# A helical minibinder against a peptidase M15A domain

The target was a peptidase M15A C-terminal domain-containing protein, possibly just one domain of it, and the binder was a 73-residue minibinder.

Target sequence: MLNKYFKRKEFACRCGCGTSTVDAELLQVVTDVREHFGVPVVITSGHRCAKHNANVGGAKNSMHLTGKAADIKVQGITPYRVWSYLTARYPNRYGIGSYQNFTHIDVRDGCARW

Starting binder sequence: MDELIEQMRHLLEIARGVFESEEARDAARDKVAQAIELEREARTAEQRELARELRRARRRMIRRFPKELRGFR

Here is the predicted structure of the unmutated complex.
Amino acid sequence: MLNKYFKRKEFACRCGCGTSTVDAELLQVVTDVREHFGVPVVITSGHRCAKHNANVGGAKNSMHLTGKAADIKVQGITPYRVWSYLTARYPNRYGIGSYQNFTHIDVRDGCARW
Amino acid sequence: MDELIEQMRHLLEIARGVFESEEARDAARDKVAQAIELEREARTAEQRELARELRRARRRMIRRFPKELRGFR
Repeated sequence: MLNKYFKRKEFACRCGCGTSTVDAELLQVVTDVREHFGVPVVITSGHRCAKHNANVGGAKNSMHLTGKAADIKVQGITPYRVWSYLTARYPNRYGIGSYQNFTHIDVRDGCARW
Repeated sequence: MDELIEQMRHLLEIARGVFESEEARDAARDKVAQAIELEREARTAEQRELARELRRARRRMIRRFPKELRGFR
């Protein structure tokens, strides 16, 4: 267990290659989401190896490539509500994006919203 | 607060000025799909007015990025 909520394998590259880097700051942010909402958080995409990142159309400099990003789904909570929480909690930090079926969070130096 | 209103306003902000970022451009198809879904959910007069604005903005995006947004009307 990385902590009491998450195992490393939940962040593993979905291609099955075995890469599963999880940045410590990212883990803290995802854990904050888990504790705030009080319901299970699914990591729909964590670390992506270069091949997998290219196959899914990820950006060349994607934070998923270094284990600094996660796409998450919070049980019973819309992606927009998760986005809103993260944006309010971290108003000048991180990359945070809202999608139809997940919320993206990365621990970049800087602030980006979409 | 009305969450549908908030979501449509967020998408309007994205459509009107924030697609300069690589992240927003990469998400453009998802954002258009979100807009279409929210437009269908509008019920109140306020929601429907905002949905009309969102539809106009979405159609402008589709015209501006026809390759990236192929298949949307």

The site was rich in aromatic side chains. The binder's first helix lay against target Tyr80, Trp83 and Trp114, its second helix ran along target Ser98, Tyr99 and Gln100, and the loop between them reached target Arg108. All structures and binding outcomes here came from computation rather than measurement.

## The two helices and their connecting loop

The first mutant changed glutamate 20 to arginine, at a first-helix position with no steady target contact. Its predicted binding was on par with that of the starting design, which remained the current lead. The arginine found no partner either, so the charge reversal apparently went unfelt.

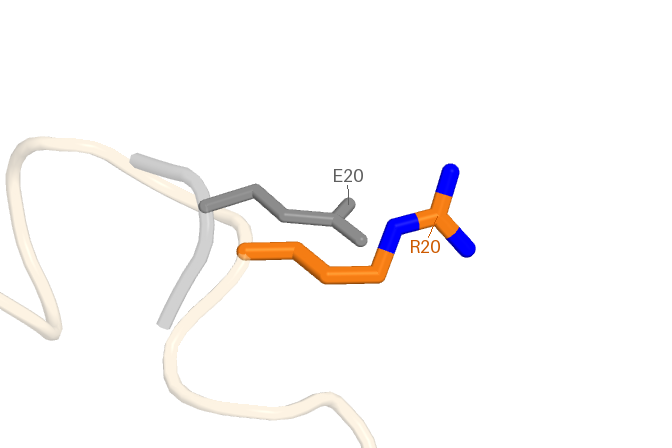
Glutamate 20 to arginine, with no target residue near enough to draw; close-ups show old side chains in gray, new ones in orange and target residues in blue. Only one of the repeated predictions is pictured each time, with dashes for its possible hydrogen bonds; only those that persist from model to model count as bonds in the text.

Next came glutamate 6 to lysine with aspartate 30 to isoleucine. Glu6 had rested against target Tyr80, while Asp30 lay against target Tyr99 and Gln100 and hydrogen-bonded to the Gln100 backbone. The pair sharply reduced predicted binding, and the binder could no longer be placed reliably. Isoleucine's side chain cannot make that hydrogen bond, although the charge reversal at position 6 may also have contributed.

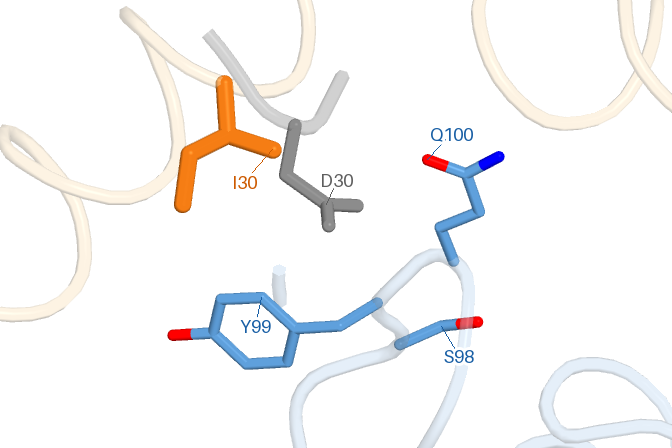
Aspartate 30 to isoleucine, beside target Ser98, Tyr99 and Gln100.

Glutamate 22 to isoleucine was paired with aspartate 26 to glutamate. Glu22, in the loop, had no lasting contact, and Asp26 only grazed target Ala59. According to the prediction, this mutant bound much like the current lead. Ile22 stayed free and Glu26 still brushed Ala59, leaving the interface essentially unchanged.

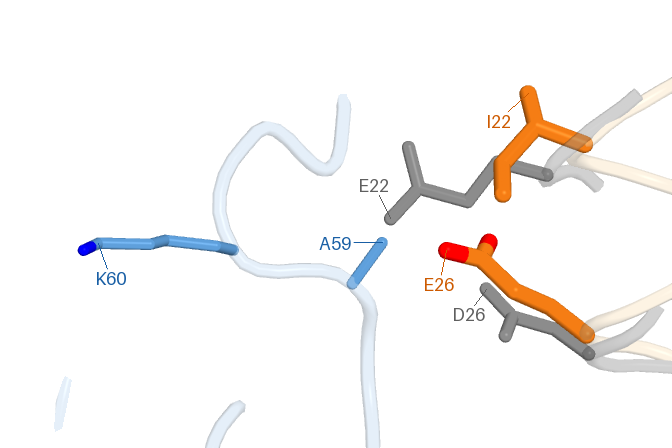
Glutamate 22 to isoleucine and aspartate 26 to glutamate, near target Ala59 and Lys60.

Another mutant combined glutamate 6 to glutamine, glutamine 7 to aspartate, aspartate 30 to phenylalanine and glutamine 34 to proline. Glu6 and Gln7 had leaned on target Tyr80; Asp30 and Gln34 had lain along target Tyr99 and Gln100, bonding to the Gln100 and Ser98 backbones respectively. The modelled association was far weaker than in the current lead, and no trustworthy arrangement emerged. Losing these polar side chains and putting proline inside a helix were plausible causes, but could not be separated.

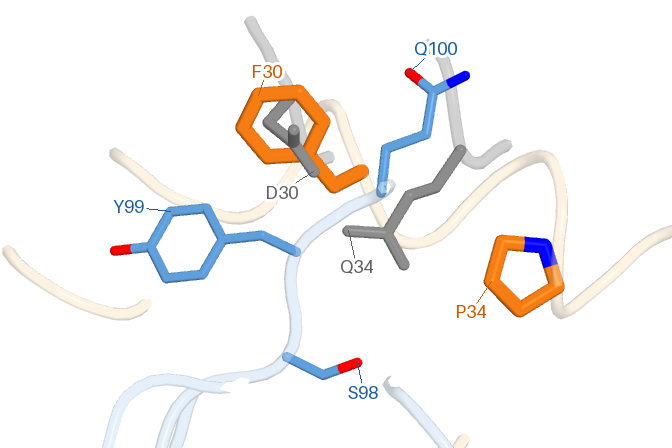
Aspartate 30 to phenylalanine and glutamine 34 to proline, facing target Ser98, Tyr99 and Gln100.

## The first helix along target Trp114 and Tyr80

Isoleucine 14 to histidine replaced a hydrophobic side chain that had sat against target Trp114. In the prediction it seemed to help binding, and this mutant became the current lead. His14 held no steady target contact, so the contacts did not explain the gain.

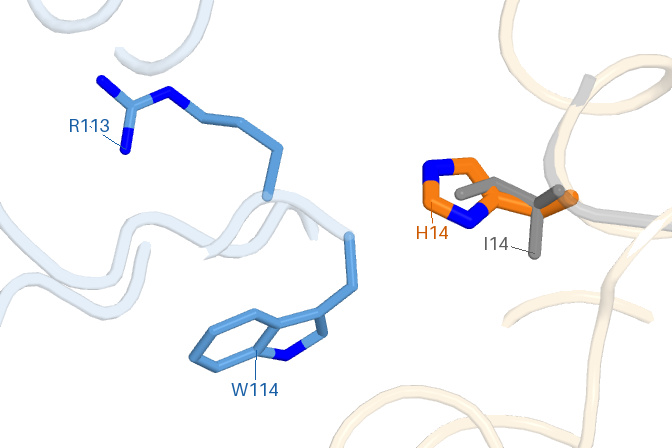
Isoleucine 14 to histidine, near target Arg113 and Trp114.

Glutamine 7 to arginine was then combined with glutamate 20 to arginine. Gln7 had touched target Tyr80, whereas Glu20 had no regular partner. Predicted binding was better than that of the current lead, and both arginines were carried forward. Arg7 kept the Tyr80 contact, Arg20 remained free, and binder Phe19 settled against target Arg113 and Trp114. Arginine can lie favorably across an aromatic ring, and the position 20 mutation had been neutral alone. That pointed toward Arg7, though it was never introduced by itself.

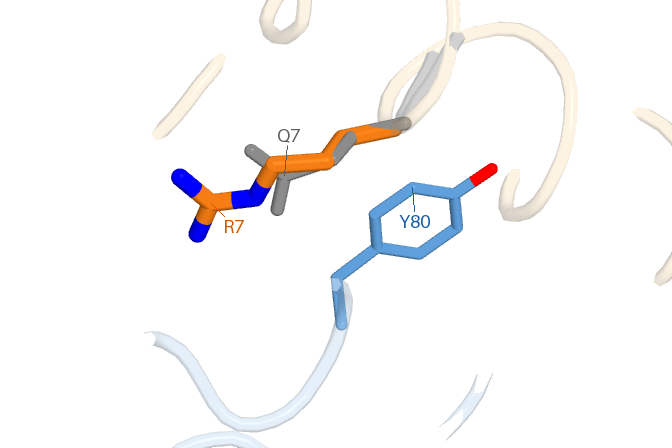
Glutamine 7 to arginine, beside target Tyr80.

## Both helices, from target Tyr80 to Gln100

One mutant brought together phenylalanine 19 to leucine, alanine 24 to serine, aspartate 30 to glutamate and glutamate 37 to lysine. Phe19 had contacted target Arg113 and Trp114, and Ala24 had skimmed Trp114. Asp30 had bonded to the backbone of target Gln100, and Glu37 also hydrogen-bonded to that residue. The combination greatly reduced predicted binding and left the binder's position uncertain. With an aromatic contact and both these acids altered together, this mutant could not single out a cause.

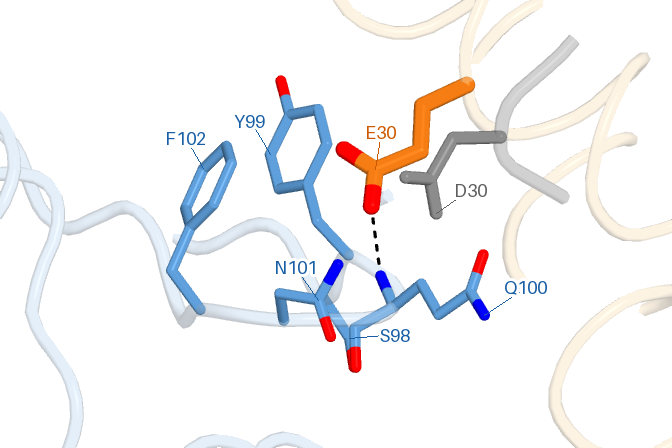
Aspartate 30 to glutamate, with target Ser98, Tyr99, Gln100, Asn101 and Phe102.

Arginine 7 to phenylalanine changed only the side chain lying against target Tyr80. According to the prediction, the mutant bound far worse than the current lead. Phe7 still touched Tyr80 and binder Glu3 gained a salt bridge to target Arg81, but binder Gln34 lost its bond to the target Ser98 backbone. Perhaps a rigid ring seated the binder less well than flexible, polar arginine or glutamine; the contacts hardly accounted for so large a drop.

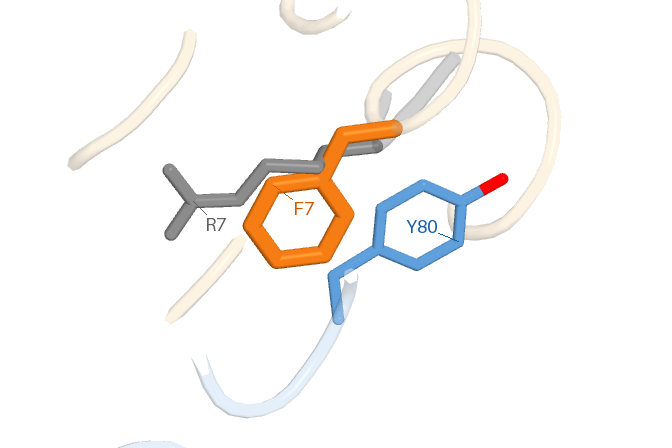
Arginine 7 to phenylalanine, against target Tyr80.

Glutamine 34 to isoleucine came with glutamate 37 to aspartate. Gln34 had bonded to the target Ser98 backbone and lain against target Tyr99 and Gln100, while Glu37 bonded to Gln100. The computed interaction was weaker than in the current lead. Ile34 kept the packing without the hydrogen bond, and the shorter Asp37 scarcely reached Gln100. Binder His10 and Lys31 gained bonds to target Ser98, as did binder Asp26 to target Tyr99, but binder Glu3 lost its bond to target Thr78 and Phe19 lost its contacts. The new bonds apparently could not replace the old ones.

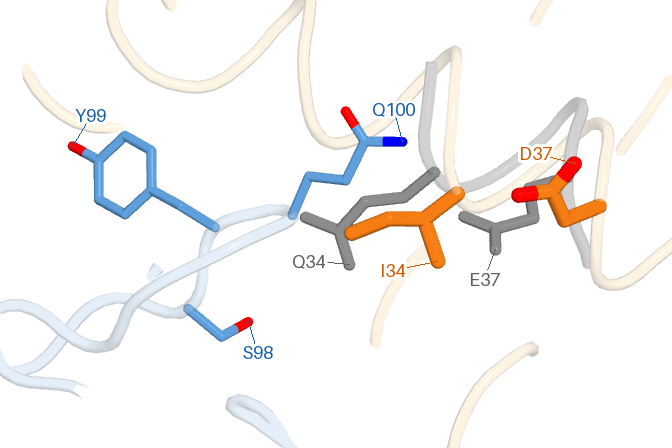
Glutamine 34 to isoleucine and glutamate 37 to aspartate, along target Ser98, Tyr99 and Gln100.

Aspartate 30 to glutamate was then made alone, lengthening the acid that met target Tyr99 and the Gln100 backbone. In the model it seemed to hurt binding severely. Glu30 preserved those contacts and binder Phe19 picked up target Trp83, yet binder Ala27 and Gln34 left Tyr99, and Gln34 lost its bond to target Ser98. The extra methylene probably held the second helix away from the target. This mutation may therefore have been enough to sink the earlier combination containing it.

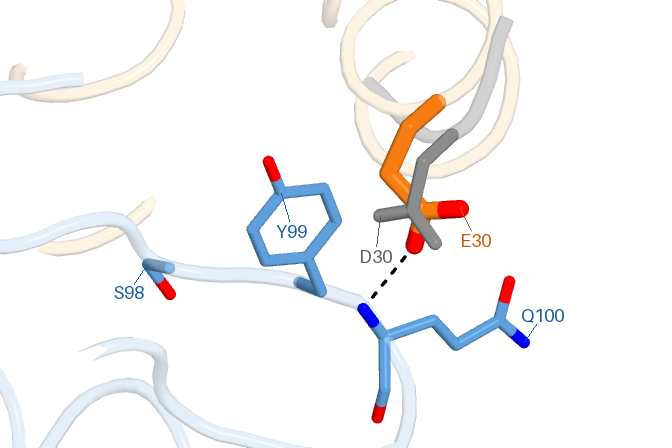
Aspartate 30 to glutamate, beside target Ser98, Tyr99 and Gln100.

## The connecting loop and the helix ends

The next mutant carried aspartate 2 to serine, glutamate 22 to aspartate, glutamate 23 to aspartate and alanine 24 to proline. Asp2 and Glu22 had lacked steady contacts, Glu23 had formed a salt bridge with target Arg108 and touched target Trp114, and Ala24 had grazed Trp114. Predicted binding was better than that of the current lead, and all four mutations were kept.

The binder shifted on the target. Asp22 nestled against target Ser62, Met63 and His104, hydrogen-bonding to Ser62 and the Met63 backbone despite the like charge of nearby target Asp106. Asp23 bonded to the target Ala59 backbone, while Ser2 and Pro24 made no steady contact. Binder Phe19 lost its contacts, but Glu3 gained packing against target Tyr80, Glu6 a hydrogen bond to it, and His14 a contact with target Trp83. The newly anchored loop was a likely reason for the gain, perhaps stiffened by proline, though no mutation was isolated.

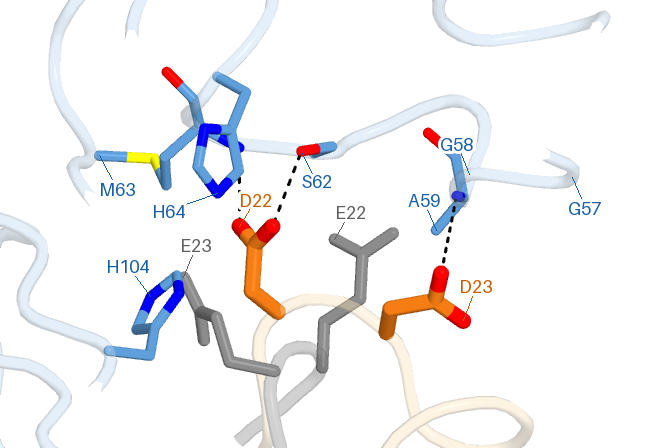
Glutamate 22 to aspartate and glutamate 23 to aspartate, with the old binder laid onto the new pose, near target Ala59, Ser62, Met63 and His104.

Arginine 7 to lysine, valine 18 to asparagine, arginine 20 to proline and aspartate 22 to glutamate followed together. Arg7 had touched target Tyr80, Val18 had brushed target Trp114, and Asp22 had occupied its site at target Ser62. Arg20 by now lay against target Ala112, bonding to the target Cys111 backbone and, through its own backbone, to target Arg108. This set reduced predicted binding relative to the current lead.

Lys7 still met Tyr80, but binder Glu3 lost its packing there and Glu6 its hydrogen bond. Asn18 made no steady contact, Pro20 touched Trp114 but gave up the Cys111 bond, and Glu22 kept its hydrogen bonds while leaving target His104. Several small losses may have added up.

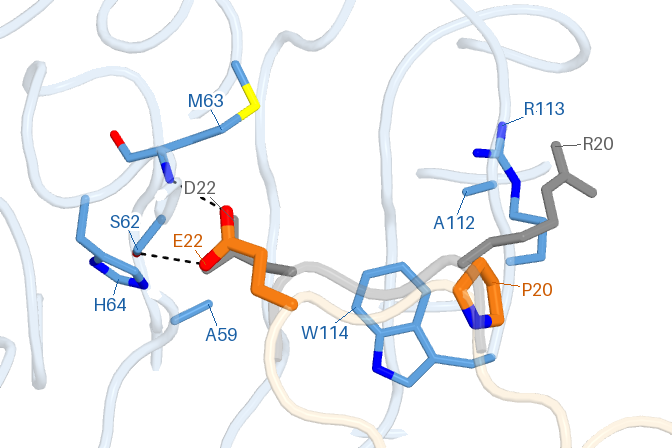
Arginine 20 to proline and aspartate 22 to glutamate, among target residues including Ser62, Met63, Ala112 and Trp114.

Glutamate 3 to arginine reversed a charge near the start of the first helix. Glu3 had hydrogen-bonded to target Thr78, touched target Tyr80 and formed a salt bridge with target Arg81. According to the prediction, the mutant bound worse than the current lead. Arg3 held none of these contacts, binder Arg7 left Tyr80, and binder Gln34 left target Tyr99. Repulsion from Arg81 probably loosened this end of the helix.

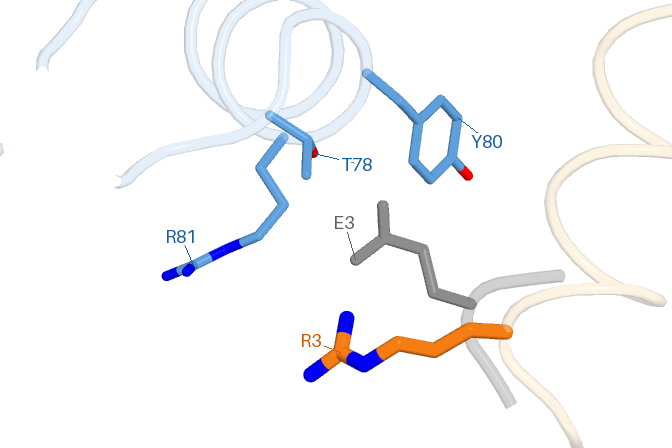
Glutamate 3 to arginine, near target Thr78, Tyr80 and Arg81.

Glycine 17 to alanine accompanied aspartate 22 to serine. Gly17 had lightly touched target Arg113 and Trp114, and Asp22 had bonded to target Ser62 and Met63. The modelled association was weaker than in the current lead. Ala17 remained just as peripheral, whereas Ser22 merely touched Ser62, without the hydrogen bonds, and binder Asp23 lost its packing against target Ala59. Removing the carboxylate seemed the likelier cause, even though it relieved the like-charge approach to target Asp106.

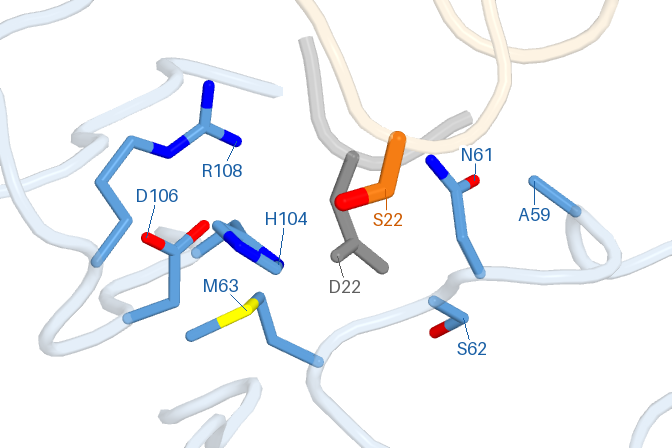
Aspartate 22 to serine, among target residues including Ser62, Met63, His104 and Asp106.

Valine 18 to alanine was paired with aspartate 23 to glutamine. Val18 had skimmed target Trp114, and Asp23 had bonded to the target Ala59 backbone. The pair seemed to hurt predicted binding. Ala18 had no steady contact, and Gln23 left Ala59, only grazing target Arg113. Binder Pro24 gained target Trp114, but Glu6 lost its bond to target Tyr80, His14 its contact with target Trp83, and Arg20 its bond to target Arg108. Releasing the loop may have unsettled the first helix, although the smaller Ala18 could have shared the blame.

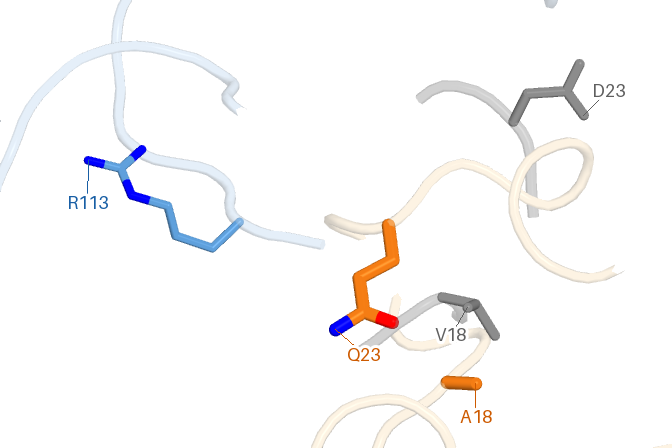
Valine 18 to alanine and aspartate 23 to glutamine, with the old binder laid onto the new pose, near target Arg113.

## The second helix beside target Gln100

Alanine 33 to glutamine enlarged a residue that only just reached target Gln100. Predicted binding was on par with that of the current lead, which stayed in place. Gln33 made the same glancing contact, suggesting room to spare at this edge.

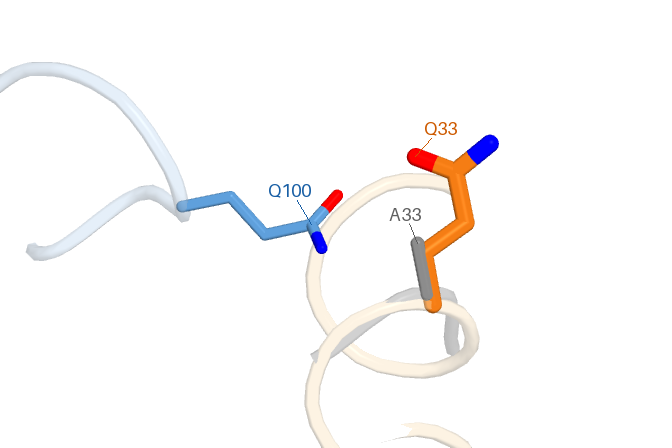
Alanine 33 to glutamine, beside target Gln100.

## What the target wants

The best design carried Ser2, Arg7, His14, Arg20, Asp22, Asp23 and Pro24. Its interface was modelled with confidence, and its predicted binding was far better than that of the starting design.

Final binder sequence: MSELIERMRHLLEHARGVFRSDDPRDAARDKVAQAIELEREARTAEQRELARELRRARRRMIRRFPKELRGFR

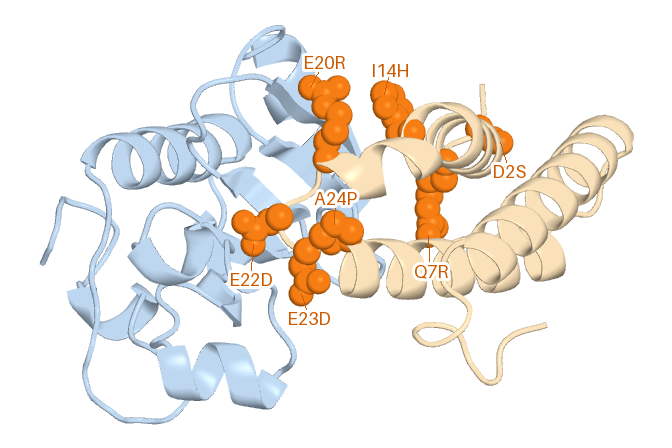
The final complex, with the target in pale blue, the binder in pale orange and side chains that differ from the start as orange spheres.

On the first helix, the predictions favored an acid at position 3 for target Thr78 and Arg81, with Glu6, Arg7 and His10 around target Tyr80. They preferred histidine to isoleucine at position 14, which ended up against target Trp83 and Trp114. Around the loop, they favored Arg20 reaching target Cys111 and short acids at positions 22 and 23 for target Ser62, Met63 and Ala59, although that evidence came from combined mutations.

On the second helix, they favored polar side chains of the right length: Asp30 for the target Gln100 backbone, Lys31 for the target Ser98 and Trp114 backbones, Gln34 for the Ser98 backbone and Glu37 for Gln100. The clearest things to avoid were arginine at position 3, phenylalanine at position 7 and even one extra methylene at position 30. Aromatic as the site was, the predictions favored well-placed polar groups over added hydrophobic bulk.